# Side-chain changes in a minibinder against an HTH MarR-type domain

This site on the HTH MarR-type domain-containing protein from Mycobacteriales is a polar surface of helix, strand and loop, with acidic side chains interspersed among basic ones. Water already solvates such groups well, so a binder must replace the interactions it displaces, with little hydrophobic surface to help. The starting design, a 74-residue minibinder, meets the site with two helices. All structures and outcomes here are computed predictions, untested by experiment.

Target sequence: MTAETSDAEAATNWLTAAEMRAWRGYMDGNQRLMDVLNRDLQEKHDLSLADYRILVLLSESPDGSLRMSDLADGVLSSRSRLTHQIRRMEAQGMVTRDTCLEDGRGVLAVITDEGRARLADAAPTHVAGVRSNLVDLLTKSQLKVLAEVFERVDKAIGDR

Starting binder: GMTEVEKKIIVTRRILRALSRLMAKTYRQIRQTESPEERERLKAKHRGLKRLYQAYLRYYERLKREDREEKARQ

Folding the sequences together gives this model.
Amino acid sequence: MTAETSDAEAATNWLTAAEMRAWRGYMDGNQRLMDVLNRDLQEKHDLSLADYRILVLLSESPDGSLRMSDLADGVLSSRSRLTHQIRRMEAQGMVTRDTCLEDGRGVLAVITDEGRARLADAAPTHVAGVRSNLVDLLTKSQLKVLAEVFERVDKAIGDR
Amino acid sequence: GMTEVEKKIIVTRRILRALSRLMAKTYRQIRQTESPEERERLKAKHRGLKRLYQAYLRYYERLKREDREEKARQ
């Protein structure tokens, strides 16, 4: 049955059992965490986790605004996916789009007063969710390792 | 001078901002009220404000398109 194994398969450095356990633990755990955080925001605030992240980044920016390109980079999303999301949020009154004032090129996303009200209402729920489903389950040592792991991953990908 | 379209854009932007402020105020009142009857009244008000906001947003988008077309004819 395996006499026809491809050259690519034979050359593959497959994960060890220990490496696979870590990888699957991360993948499954992360999926469950994102799902519960999203569900809590939806049920209590009629707001997706993705919408919440947009509102946070805008609120932290000067004048409550960012160029669509900078926003896409900040939330790690494609420009097309972000445009669709912003259109939905705009219809809900949480953000607006405008022309970049300084050069007239590009699109500026701006948080509204409604967006700020929605964010302020949702933030305690989100923080409580992060604490109960992740941070409070970990020791200080585990938190330190978690930060180091993803700092290393982020740097390695960003250097490419 | 400002063109008629440019004047309408400015006014419409102010209306959208005012509606957003009213929506935000109404949203905070929904959070604070303990009366189920008052909460439903406030939710209906918020929905009405959102519908009005969406109508003015569509108008604003038409004005912005008209402005671009007018300037392209320069």

Each variant is built on, and compared with, the template, meaning the best design so far. Changes are always in the binder, and target residues are labelled as such.

## A24N

A24, in the first helix, rests against target D113 and makes a backbone hydrogen bond to target E114. A24N likely makes the binder far looser than the template. The variant has no reliable placement on the target, possibly because asparagine needs more room than this close approach allows.

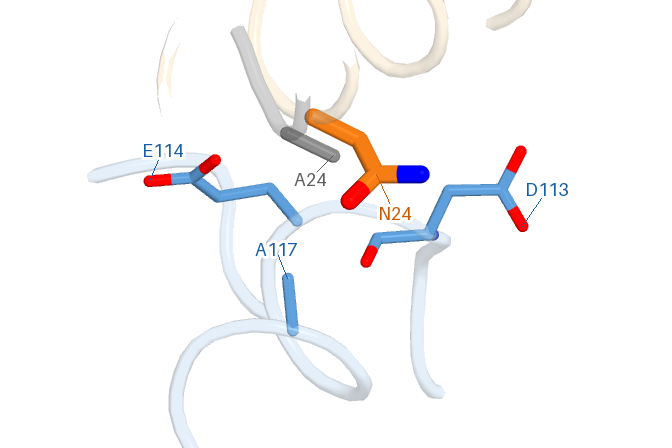
A24N beside target D113, E114 and A117, with the old side chain gray, the new one orange and target residues blue. The close-ups each come from a single predicted structure, whose polar contacts are dashed; some don't hold up in repeat predictions, and the text doesn't count them.

## Y27L + K50R

Y27 lies across target A117, R118 and D121 and hydrogen-bonds to the last, while K50, in the second helix, touches and hydrogen-bonds to target Q92. The sequence containing Y27L + K50R is predicted to bind much more loosely. No dependable complex emerges. Losing tyrosine's ring and hydroxyl is a plausible cause, though the arginine may contribute.

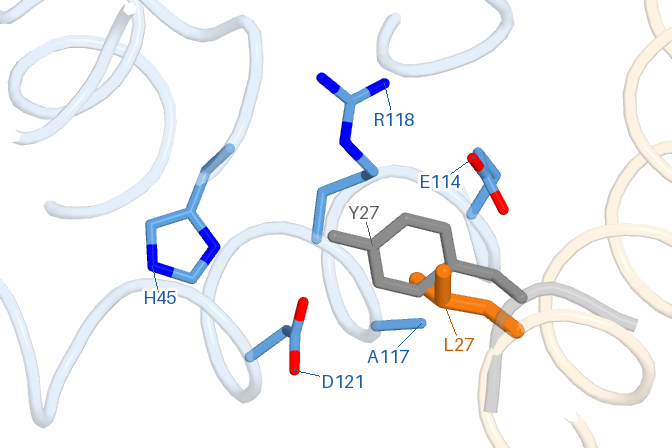
Y27L with target H45, E114, A117, R118 and D121.

## K64Q

K64, late in the second helix, only grazes target T99. K64Q improves predicted affinity, and this variant becomes the template. Q64 brushes target R97, D98 and T99, contacts too light to explain the gain. Removing a positive charge near target R97 may help.

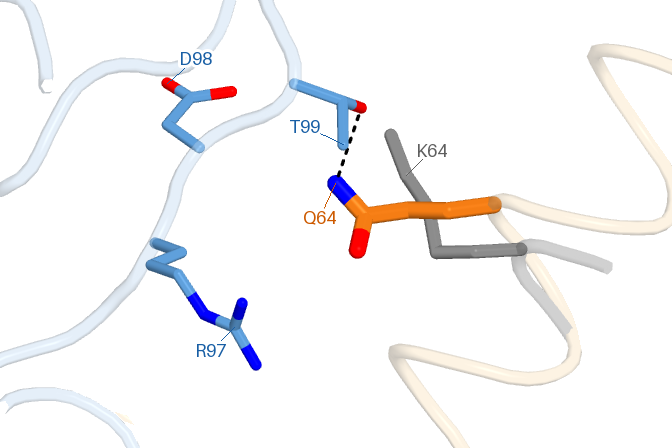
K64Q with target R97, D98 and T99.

## A24K

A24K puts a long, positive side chain where alanine meets target D113 and E114. Judged against the template, the variant's modelled hold is far looser. It finds no convincing bound position despite the complementary charge. Together with A24N, this suggests that fit matters more than charge here.

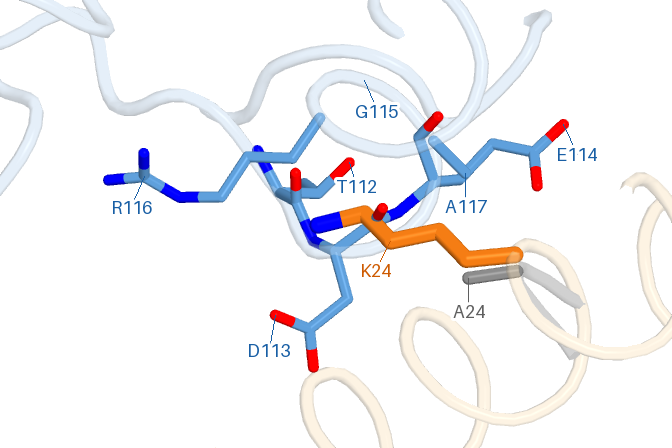
A24K laid onto the template's pose, with target residues T112 through A117.

## A24K + R68V

The same change at A24, next to target D113 and E114, is paired with valine in place of R68, which has no consistent target contact. The expected affinity trails that of the template by a wide margin. The binding geometry is again unresolved. A24K alone suffices for such a loss, so little can be learned about R68V.

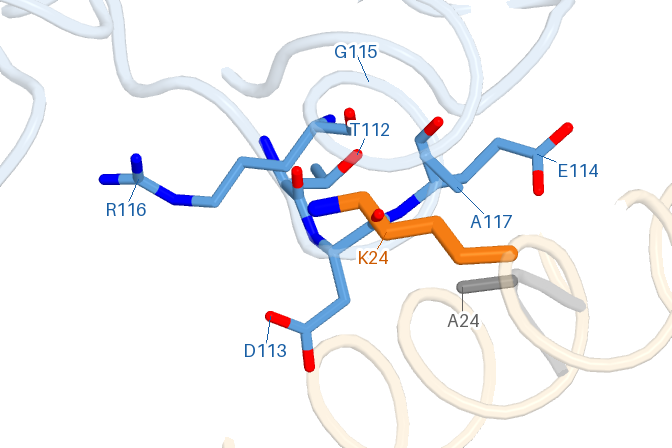
A24K from the paired variant, laid onto the template's pose beside target residues T112 through A117.

## Y60F

Y60F removes the hydroxyl from a second-helix tyrosine that skims target R97 and D98. After this change, the binder is predicted to hold on about as tightly as the template does. F60 has no persistent contact, suggesting that the hydroxyl contributes little in this template. Y60 stays.

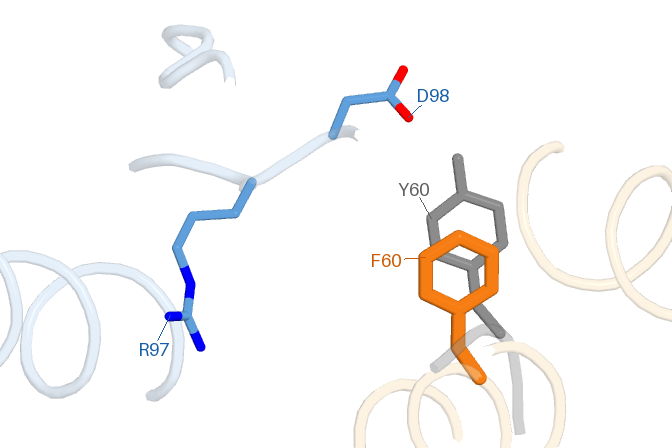
Y60F with target R97 and D98.

## Y27N

Y27N substitutes a short amide for the ring covering target A117, R118 and D121. It likely makes the binder much looser than the template. No trustworthy pose results. This single change isolates the tyrosine's importance: asparagine can form hydrogen bonds, but probably lacks the reach and broad face to cover the target helix.

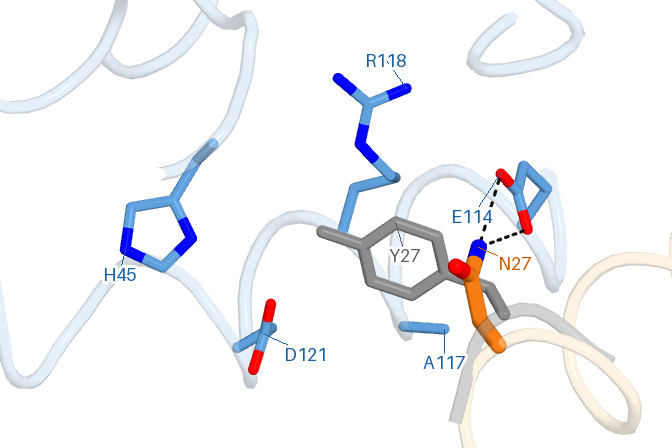
Y27N with target H45, E114, A117, R118 and D121.

## R31V

R31, in the first helix, leans on target D121 and forms a salt bridge with it. The sequence containing R31V binds with essentially unchanged computed tightness. V31 still touches target D121, so the salt bridge appears dispensable here, perhaps because its attraction barely repays the cost of shedding water. The template keeps R31.

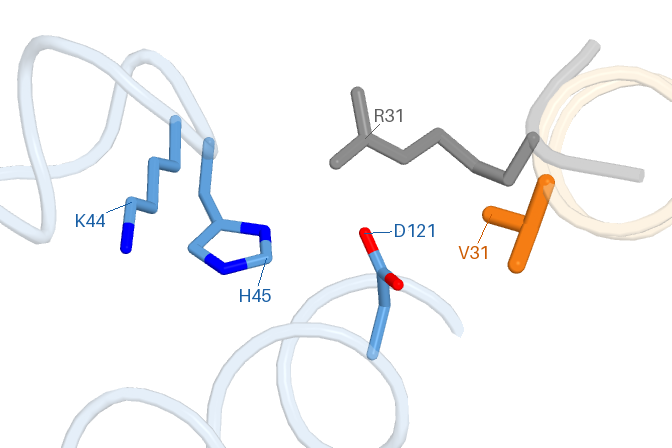
R31V with target K44, H45 and D121.

## Y53E + Q54M

In the second helix, Y53 sits on target G93, and Q54 hydrogen-bonds to the backbone of target A91. Y53E + Q54M sharply weakens predicted affinity. The binder cannot be placed with confidence. Glutamate offers no flat ring to lay over the glycine, and methionine cannot donate glutamine's hydrogen bond, so either loss could be responsible.

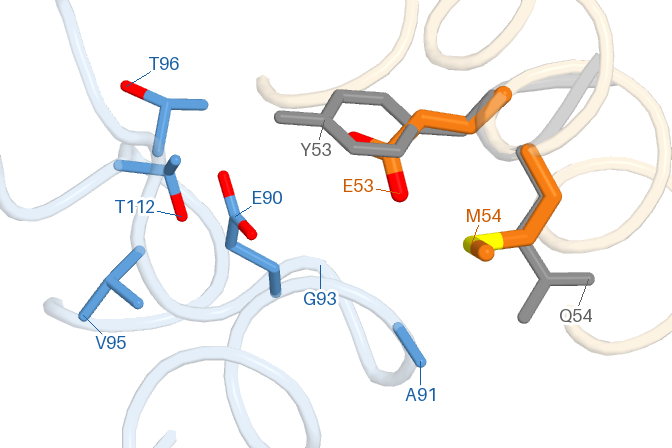
Y53E + Q54M laid onto the template's pose, with target E90, A91, G93, V95, T96 and T112.

## R21K + Y27E

R21 rests on target D113, and Y27 spans target A117, R118 and D121. The modelled affinity conferred by R21K + Y27E falls far below the template's. There is no reliable pose to inspect. Losing the ring probably suffices, as with Y27N, and glutamate may also repel target D121. The share due to R21K is unknown.

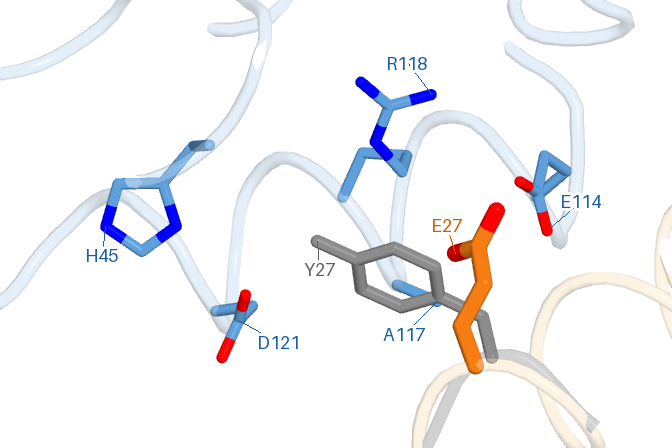
Y27E laid onto the template's pose, with target H45, E114, A117, R118 and D121.

## H46R + Q54W

H46, in the second helix, hydrogen-bonds to target E114, and Q54 to the backbone of target A91. After H46R + Q54W, the binder is expected to hold on far more loosely than the template does. Its placement becomes uncertain. Both replacements are larger, and either might disrupt a closely spaced hydrogen bond, even though arginine's charge suits glutamate.

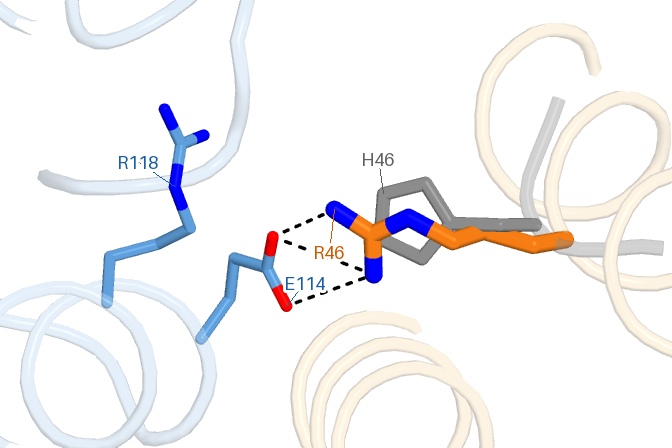
H46R with target E114 and R118.

## R21E + R28E

These changes reverse two first-helix charges: R21 lies against target D113, and R28 just reaches target A117. R21E + R28E likely yields a far looser binder than the template. E21 sits near the like charge of target D113, while E28 makes no lasting contact. Repulsion from this acidic stretch is a reasonable explanation, though neither change is isolated.

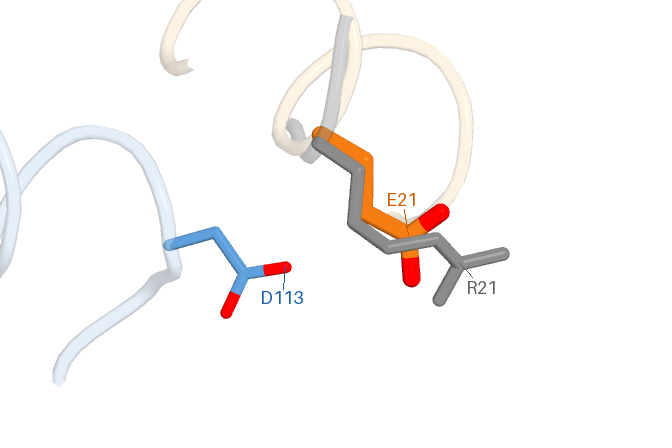
R21E with target D113.

## H46Y + E61R

H46 hydrogen-bonds to target E114, while E61, in the second helix, lies close to another acid, target E90. The sequence containing H46Y + E61R is predicted to bind much more loosely. Y46 keeps a hydrogen bond to target E114 and presses against it. R61 forms a salt bridge with target E90 but approaches target R97. Arginine may exchange one repulsion for another, or tyrosine's bulk may carry a cost.

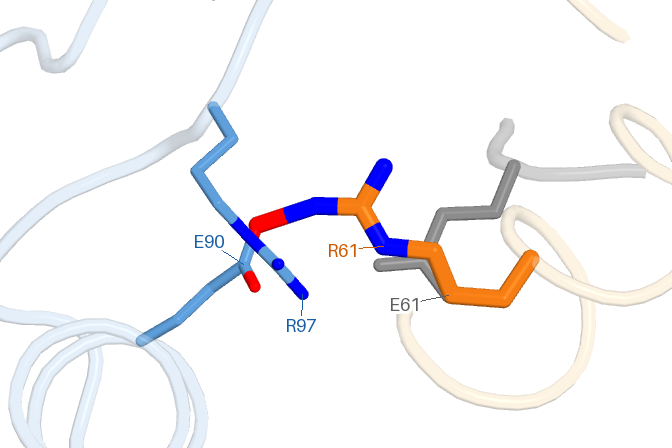
E61R with target E90 and R97.

## L57N + E61Q

L57 rests against target E90, and E61, a helical turn away, places a negative charge near that same acid. L57N + E61Q greatly improves predicted affinity, and both changes join K64Q in the template.

N57 hydrogen-bonds to target T96, and Q61 to target E90 and the backbone of target R97. Elsewhere, Q54 settles against target A91, while Q64 gains a hydrogen bond to the backbone of target R97 and contact with target D98. Neutral amides probably suit this mixed-charge patch because they donate and accept hydrogen bonds without repelling either charge. The credit belongs to the pair.

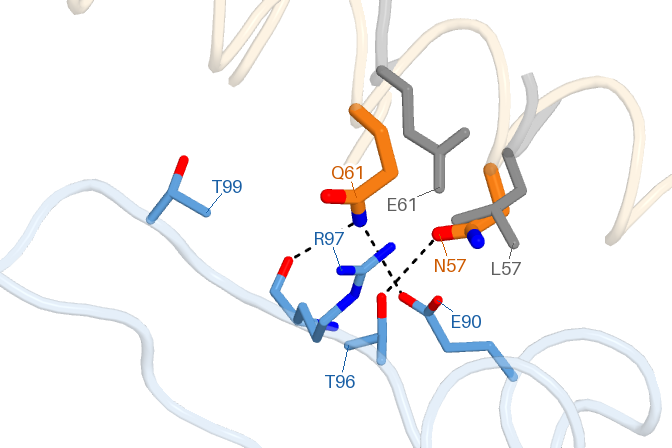
L57N + E61Q with target E90, T96, R97 and T99.

## S20A + Q64K

S20, in the first helix, hydrogen-bonds to the backbone of target D113 and E114. Q64 does the same at target R97 and T99 and touches target D98. Against the template, the S20A + Q64K variant's computed hold is far looser. A20 contacts target T112, and K64 forms a salt bridge with target D98. These apparently cannot replace the backbone hydrogen bonds lost across the two positions.

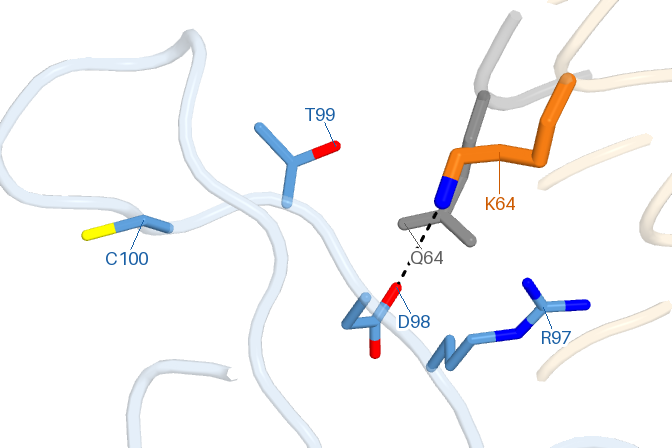
Q64K with target R97, D98, T99 and C100.

## R21K + Q64E

R21 contacts target D113, while Q64 engages the target from R97 through T99. The predicted affinity with R21K + Q64E lags far behind the template's. The binder shifts: K21 only grazes target D113, and E64 has no stable contact. S20 loses its hydrogen bond to the backbone of target D113, and R31 loses those to target H45 and the backbone of target K44. Glutamate lacks glutamine's donor group and may repel target D98, although R21K could also contribute.

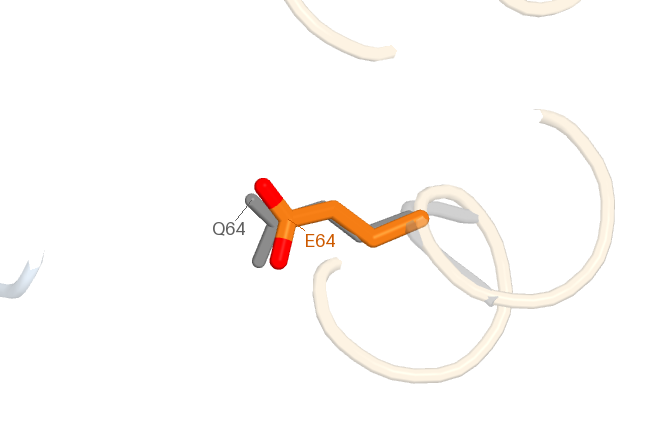
Q64E with the old binder laid onto the new pose and no target residue near enough to draw.

## H46K + N57Y

H46 hydrogen-bonds to target E114, and N57 to target T96. After H46K + N57Y, the modelled binder holds on much more loosely than the template does. K46 forms a salt bridge with target E114, while Y57 hydrogen-bonds to target E90 and lies against it and target A91. However, Q61 and Q64 lose their bonds to the backbone of target R97, and Q64 loses its packing against target D98. The larger ring may hold the helix away from the strand, though a cost from H46K cannot be excluded.

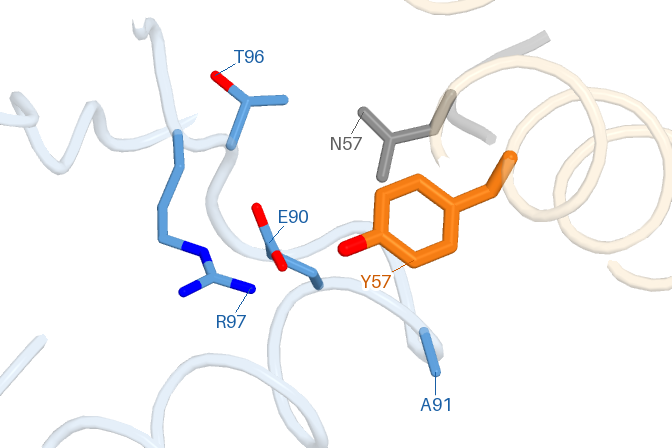
N57Y with target E90, A91, T96 and R97.

## L57N + E61Q + K64Q

The best design carries L57N + E61Q + K64Q. It is predicted to bind far more tightly than the starting design, and its interface is modelled with confidence.

Final binder: GMTEVEKKIIVTRRILRALSRLMAKTYRQIRQTESPEERERLKAKHRGLKRLYQAYNRYYQRLQREDREEKARQ

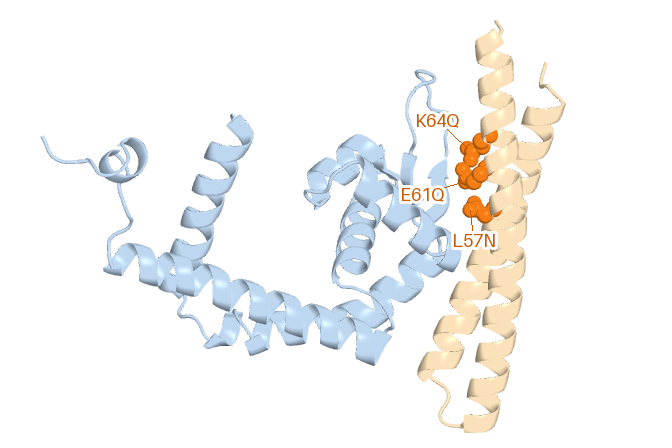
The final complex, with the target pale blue, the binder pale orange and the side chains of L57N, E61Q and K64Q as orange spheres.

On the first helix, the predictions favor a small residue at 24, against target D113 and E114, and tyrosine at 27, across target A117, R118 and D121. Single changes support both. They also favor keeping the backbone-binding hydroxyl of S20 and the arginine at 21, though that evidence comes from paired changes. M23 contacts target E114 but is never varied.

On the second helix, the predictions favor neutral amides at 57, 61 and 64, hydrogen-bonding to target E90, T96 and the backbone of R97 and T99. H46, K50 and Q54 supply further hydrogen bonds, and the ring of Y53 covers target G93. These four are worth retaining, though each is changed only alongside another residue. R31V and Y60F are tolerated in an earlier template, but that may not carry over: in the final design, R31 also bonds to target K44 and H45, and Y60 to target D98. R68 likewise now bonds to target T99.

The predictions argue against enlarging 24 or removing the ring at 27 and, less directly, against acid at 21, bulk at 57 or either charge at 61 and 64. Every variant that gains a salt bridge is predicted to bind more loosely, although each carries a second change. Despite this site's many charges, the predictions favor close fit and neutral hydrogen bonding, especially to the target's backbone.